Designing a minibinder against an SMI1/KNR4 family protein

The target is an SMI1/KNR4 family protein from Gammaproteobacteria.

Target sequence: MLDFFDASEKVSDDAIKVLESFIGASLPEDYYVFLSSKGGGYPQPDCFRFMNEDEGSSIQRFYGLNRSDDYDLVRKLKTYSNRIPSESIPVACDPGGNQICLMIRGKNRGKIYFLDHEFESEYDPAIPNEFNMKLISNSFTEFINGFYDLEV

Starting binder: MLSVEELLEFAKDLLISFAKAKKQFKNYTEKEQKQVLDLAELVSILYIQVKEIRKAGDLSEEAKEILADATTVLKKIEDELKEFEKEVNQ

Folding the sequences together gives this model.
């Protein structure tokens, strides 16, 4: 069972519709439901793997709405607006400052990707590329259902 | 005096130590949960700052001060984690 700690307060559908207007796209439905009910926080278990790989990372925080701390989603959208593809939004970070990104437009809409902080500047903001984004999951639901505990 | 590379390795090892401590997260009190998350976050912030200095090749006096401050704070955080672990394990 996945638990979230330090979660945001529940937000209205109107608040999320304002967010979608700011972004210029509708959110994938599974992420919309997550954002409206939990809105962020620290998950337990917190580890994930890249798709079809043994390597992965862990979640420091999922971003949420109306937060006063560094995990406010709108603040992160502004921070990364010129640093990640316009087809994606950052939805979480790991302890190394790497971003977990949700694709909101295009053929990969709904998929979850990992952006290594070291490769942000090599990145064409118009088109994501395989050198700086790794596929984690085909959907937000698949992503959060795959968390596991660090064994060592 | 830690080099940039030694400082990065120290911060990385400390993040690993926090990952291990977080395995017991559900068993901590709310106060302990906040403490472990806050300390791990500060390590993450300092780790990112030091990585950015290395990437830029920044040799300015400002960068040197940031590295010295990070060394001091990371050593304090290591001590706080050791004390935290003693308290939660009795």
């Amino acid at each position: 069972m996945l638990d979230f700690f330090d979660a945001s307060e529940k937000v209205s559908d109107d608040a999320i519709k304002v967010l979608e207007s700011f972004i210029g796209a509708s959110l994938p439905e599974d992420y919309y439901v997550f954002l409206s009910s939990k809105g962020g926080g620290y998950p337990q278990p917190d580890c994930f793997r890249f798709m079809n790989e043994d390597e992965g990372s862990s979640i420091q925080r999922f971003y949420g709405l109306n937060r006063s701390d560094d995990y406010d989603l709108v603040r992160k959208l502004k921070t990364y607006s010129n640093r990640i593809p316009s087809e994606s939004i950052p939805v979480a970070c790991d302890p190394g400052g790497n971003q977990i990104c949700l694709m909101i437009r295009g053929k990969n809409r709904g998929k979850i990707y990992f952006l290594d902080h070291e490769f942000e500047s090599e990145y064409d903001p118009a088109i994501p590329n395989e050198f700086n984004m790794k596929l984690i999951s085909n959907s937000f639901t698949e992503f959060i259902n795959g968390f596991y505990d660090l064994e060592v | 005096m830690l080099s940039v590379e030694e400082l990065l390795e120290f911060a990385k090892d400390l993040l690993i130590s926090f990952a291990k401590a977080k395995k017991q997260f559900k068993n901590y009190t709310e106060k302990e949960q906040k403490q472990v998350l806050d300390l791990a976050e500060l390590v993450s912030i300092l780790y990112i700052q030091v990585k950015e200095i290395r990437k830029a090749g920044d040799l300015s006096e400002e960068a040197k001060e940031i590295l010295a401050d990070a060394t001091t704070v990371l050593k304090k955080i290591e001590d706080e984690l050791k004390e935290f672990e003693k308290e939660v394990n009795q």

All structures and binding outcomes here are computed predictions, not measurements.

1. The first design carries A40→P/K51→R, both in the binder's helix 2. A40 only grazes target Q60, while K51 hydrogen-bonds to the backbone of target G96. Predicted binding falls sharply from that of the starting design, and no reliable pose emerges. Proline may disrupt the helix, but the two edits cannot be judged separately.

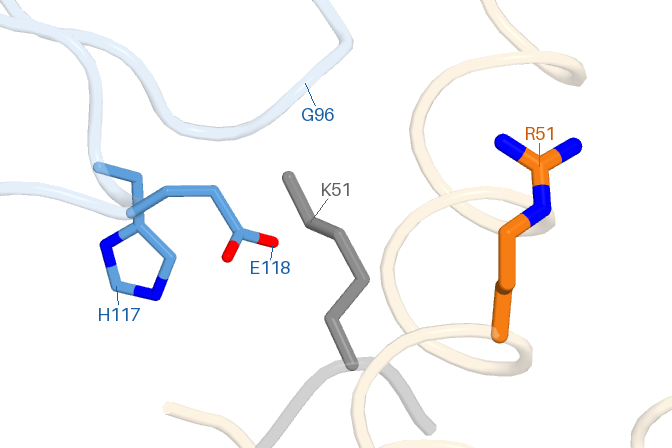
K51→R is overlaid on the earlier pose near target G96, H117 and E118, with the old side chain gray, the new one orange and target residues blue. These views use one predicted model apiece and draw its polar contacts as dashes; the text follows the consensus of the predictions, so the two can differ.

2. K51→N alone replaces the lysine that reaches target G96. Bearing this substitution, the binder is predicted to bind far less strongly. The starting design seems sensitive at this position, but without a dependable pose, contacts cannot tell us why.

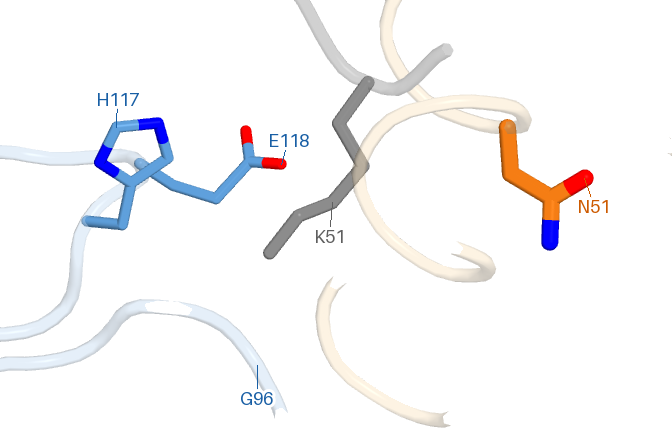
K51→N is overlaid on the earlier pose beside target G96, H117 and E118.

3. Next comes K20→L/S44→T. K20, in helix 1, brushes target L150 and V152; S44, in helix 2, rests on target P95 and hydrogen-bonds to its backbone. The expected effect is to weaken binding greatly, and the binder finds no convincing placement. Threonine's extra methyl may crowd the P95 loop, though K20→L could also contribute.

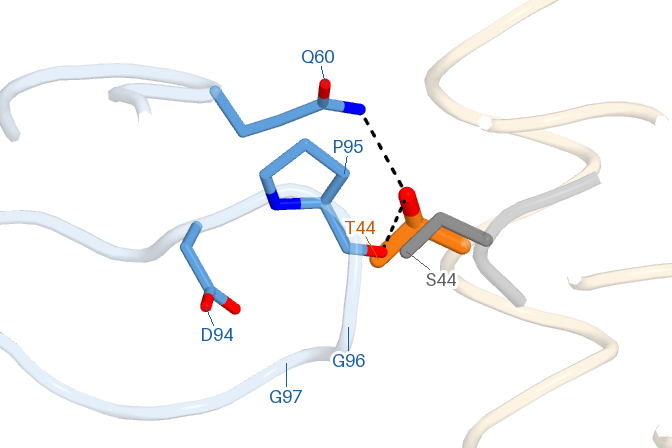
S44→T is shown with target Q60 and the D94–G97 segment.

4. K23→L/F25→Y alters helix 1. K23 lies against target L150 and hydrogen-bonds to its backbone, while F25 nestles against target F5, Y42 and Q44. The variant is predicted to lose much of its affinity, and its pose is uncertain. Leucine's side chain cannot donate a hydrogen bond, and tyrosine brings a hydroxyl to a largely aromatic patch; either could be costly.

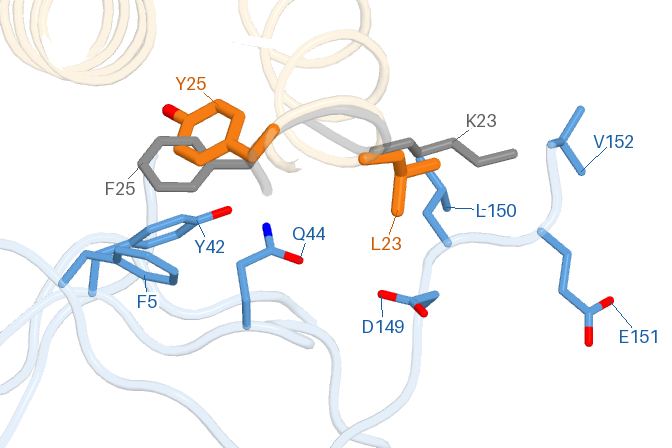
K23→L/F25→Y is overlaid on the earlier pose near target F5, Y42, Q44 and L150.

5. K51→H puts a ring in place of the lysine bonded to target G96. Computed binding drops steeply against the best design so far, still the starting one. H51 leans on target E118, the G96 bond is gone and the binder shifts. That shift may matter more than any single contact.

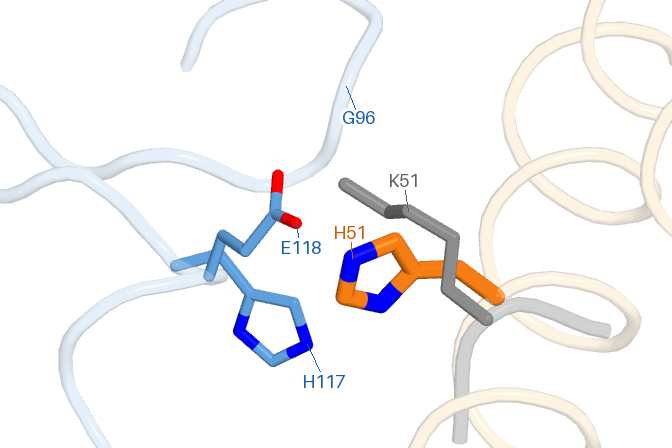
K51→H is shown beside target G96, H117 and E118.

6. In L15→K/K26→N, both edits fall in helix 1. L15 touches target P95, while K26 contacts target Q44 and forms a salt bridge with target D3. With these substitutions, modelled binding is far weaker. The binder adopts a different pose, in which neither new residue keeps a steady target contact. Losing a hydrophobic contact, a charge pair or both probably explains it.

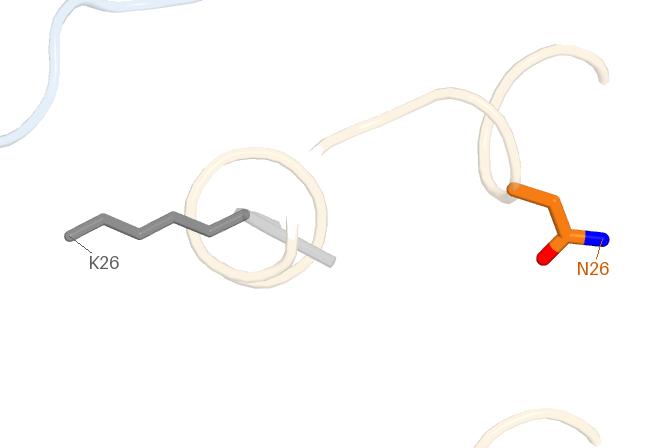
K26→N is shown with the old binder overlaid on the new pose and no target residue near enough to draw.

7. L37→W enlarges a helix 2 residue that sits against target Y42 and R61. The edit is predicted to weaken binding severely, leaving no trustworthy pose. The space that suits leucine is probably too small for tryptophan's two rings.

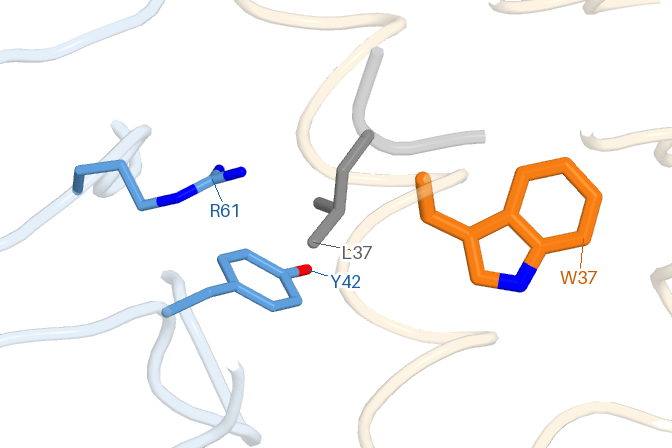
L37→W is overlaid on the earlier pose next to target Y42 and R61.

8. A40→S adds a hydroxyl to the alanine that skims target Q60. The variant is expected to gain affinity. S40 hydrogen-bonds to Q60, although binder E41 loses its hydrogen bond to target Y71. Serine likely helps by giving the glutamine a polar partner with little added bulk. This becomes the best design so far, and S40 is carried forward.

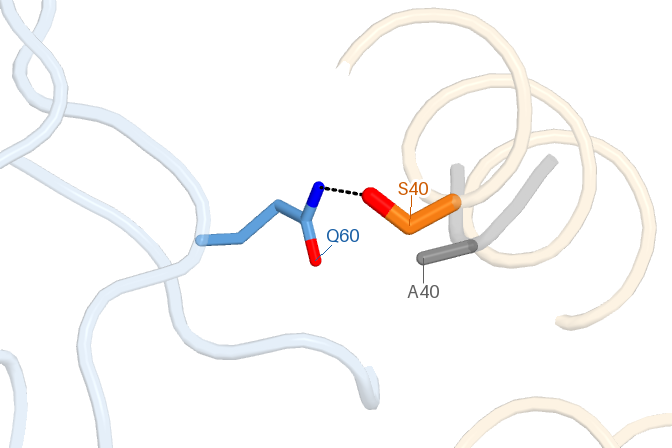
A40→S is shown beside target Q60.

9. Now consider K20→W/K51→L. K20 has no lasting target contact in the current pose, and K51 still bonds to target G96. Predicted binding goes down relative to design 8. W20 lies on target L150 and V152, L51 meets target H117, and binder K23 gains a hydrogen bond to the L150 backbone. These additions apparently fail to offset the cost of one or both edits, and neither is kept.

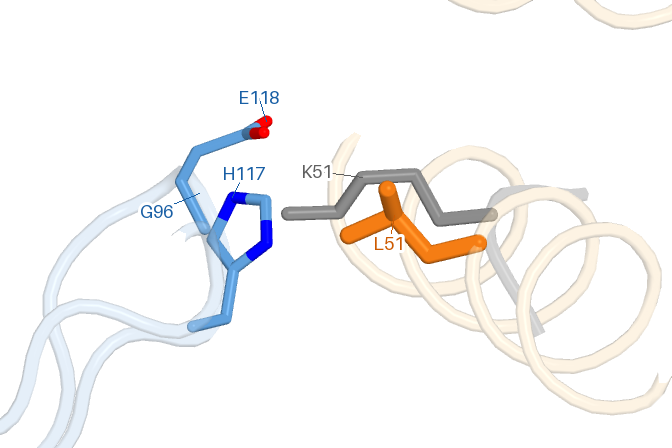
K51→L is shown with target G96, H117 and E118.

10. L15→F/E41→D changes both helices. L15 rests on target P95, while E41 touches target Y71 and sits near the like charge of target D69. Bearing these edits, the binder is predicted to bind more strongly. F15 covers both P95 and G96, and D41 hydrogen-bonds to target Q60 and Y71 and forms a salt bridge with target R61. The shorter acid seems better placed among these polar partners, though the larger hydrophobic ring may share the credit. Both edits carry forward.

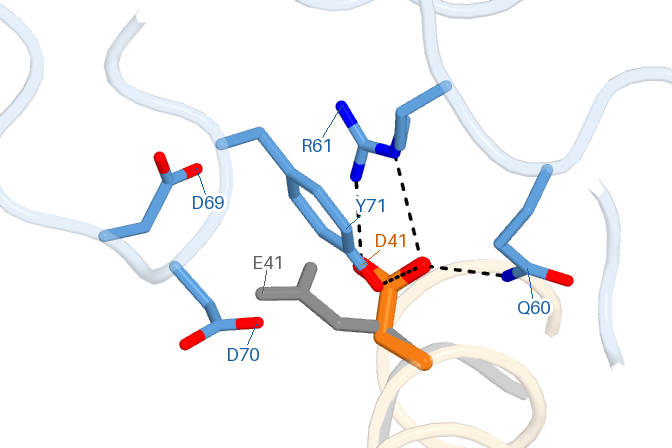
E41→D is shown among target Q60, R61, D69, D70 and Y71.

11. Y47→F/K51→D edits helix 2. Y47 lies on target G96, and in this pose K51 forms a salt bridge with target E118. The computed effect is to leave binding about as it is. F47 keeps the G96 contact, suggesting that the hydroxyl is dispensable, while D51 sits near the like charge of E118. The contacts do not explain why this charge reversal is tolerated when earlier edits at 51 fared poorly. Design 10 remains the best design so far.

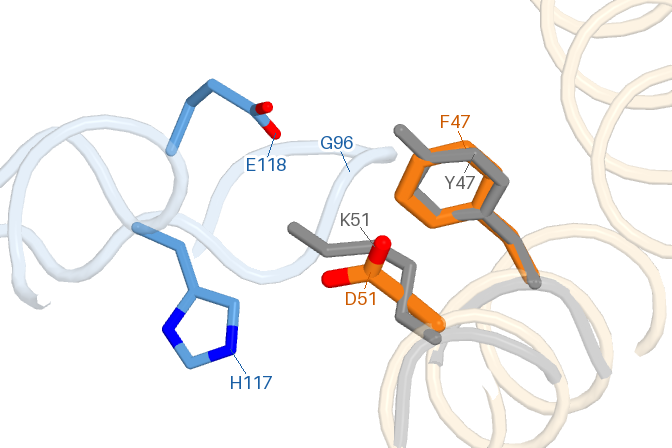
Y47→F/K51→D is shown near target G96, H117 and E118.

12. K23→Q/F25→L replaces the lysine bonded to the backbone of target L150 and the ring touching target F5, Y42 and Q44. The variant gains predicted affinity. Q23 preserves the backbone bond and also touches target D149, while L25 stays on F5 and Y42. Elsewhere, binder K34 pairs with target D6 and L37 reaches F5, although binder D38 nears the like charge of D6. Binder F15 loses G96, and K26 loses target M1 and Q44. The smaller leucine may let helix 2 settle closer to F5, but neither edit is tested alone. Both are kept.

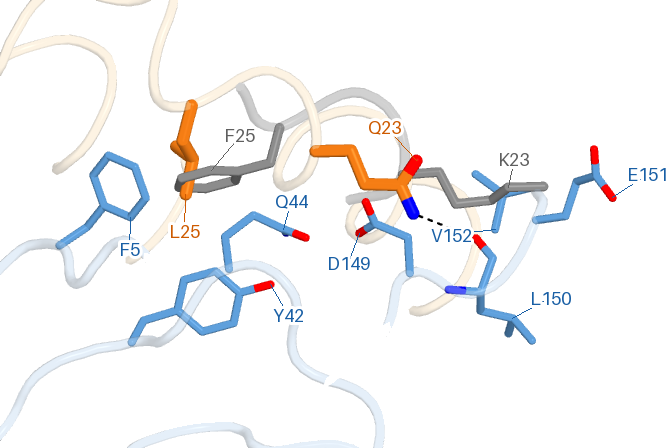
K23→Q/F25→L is shown with target F5, Y42, Q44, D149 and L150.

13. S44→R/K51→Y changes two residues that hydrogen-bond to the target backbone, at P95 and G96 respectively; S44 also touches target Q60. Modelled binding falls far below that of design 12, with no credible pose. Arginine may be too large for the serine's site, though Y51 could also be responsible.

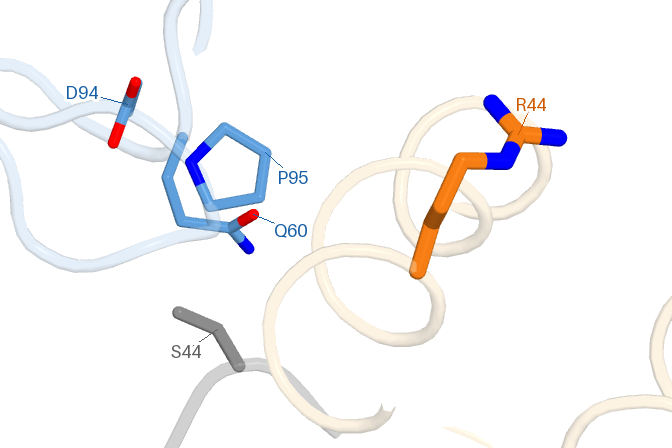
S44→R is overlaid on the earlier pose near target Q60, D94 and P95.

14. S44→W alone replaces the serine tucked against target Q60 and P95. With this substitution, the binder is expected to bind much less strongly. W44 still touches P95 but loses the backbone bond and the Q60 contact. Farther off, binder K34 and L37 part from target D6 and F5, and a few contacts gained elsewhere do not compensate. Bulk here probably unseats helix 2, consistent with the threonine and arginine variants.

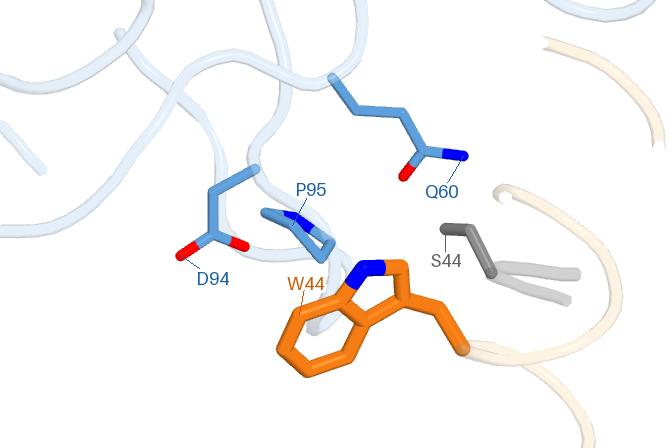
S44→W is shown beside target Q60, D94 and P95.

15. In D41→E/E52→L, the outgoing D41 hydrogen-bonds to target Q60, pairs with R61 and touches Y71, whereas E52 scarcely meets target H117. The edits are predicted to weaken binding. E41 keeps the salt bridge and hydrogen-bonds to Y71 but loses Q60, and the binder's K34–D6 and L37–F5 contacts with the target disappear. L52 remains marginal. The longer acid is the likelier cause, in line with design 10, although it is not isolated.

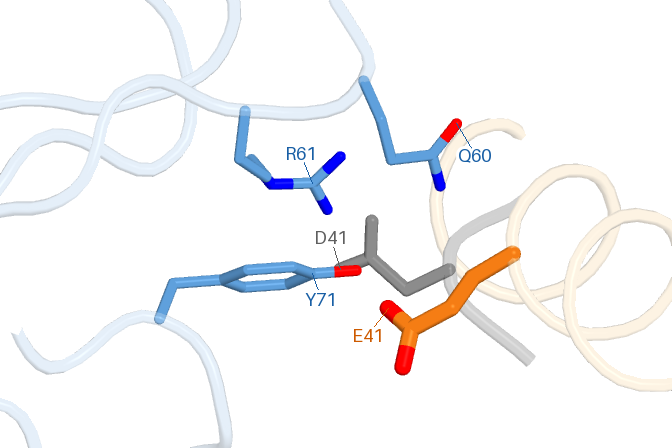
D41→E is shown with target Q60, R61 and Y71.

The best design overall is design 12, carrying L15→F/K23→Q/F25→L/A40→S/E41→D. Its predicted binding is far stronger than that of the starting binder, and its interface is modelled with confidence.

Final binder: MLSVEELLEFAKDLFISFAKAKQQLKNYTEKEQKQVLDLSDLVSILYIQVKEIRKAGDLSEEAKEILADATTVLKKIEDELKEFEKEVNQ

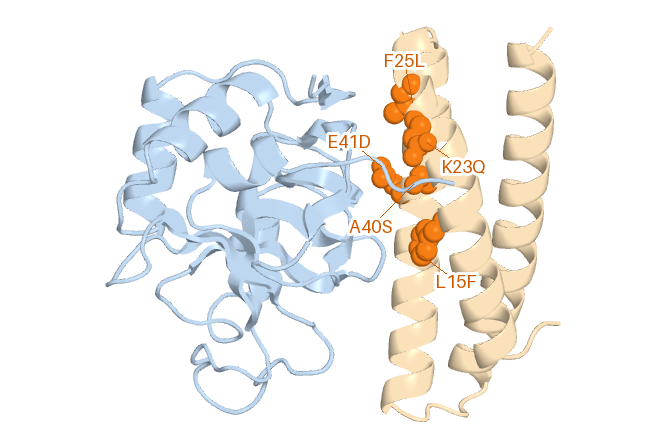
The final complex is shown with the target pale blue, the binder pale orange and the side chains that differ from the start as orange spheres.

For this target, the predictions favor hydrophobic side chains of moderate size at binder positions 25 and 37, against target F5 and Y42, with lysine at 34 pairing with target D6. At the target's Q60, R61 and Y71, they favor short polar residues: serine at 40 and aspartate at 41. The target's P95–G97 stretch suits serine at 44, surrounded by hydrophobic or aromatic residues at 15, 47 and 48. Position 23 appears to need a donor, such as glutamine, for the backbone of target L150. Lysine is the safest choice at 51, although aspartate is tolerated alongside F47.

The predictions argue against tryptophan at 37 or 44, and asparagine or histidine at 51. On the weaker evidence of paired edits, they also disfavor proline at 40, lysine at 15, glutamate at 41 and other enlargements of S44.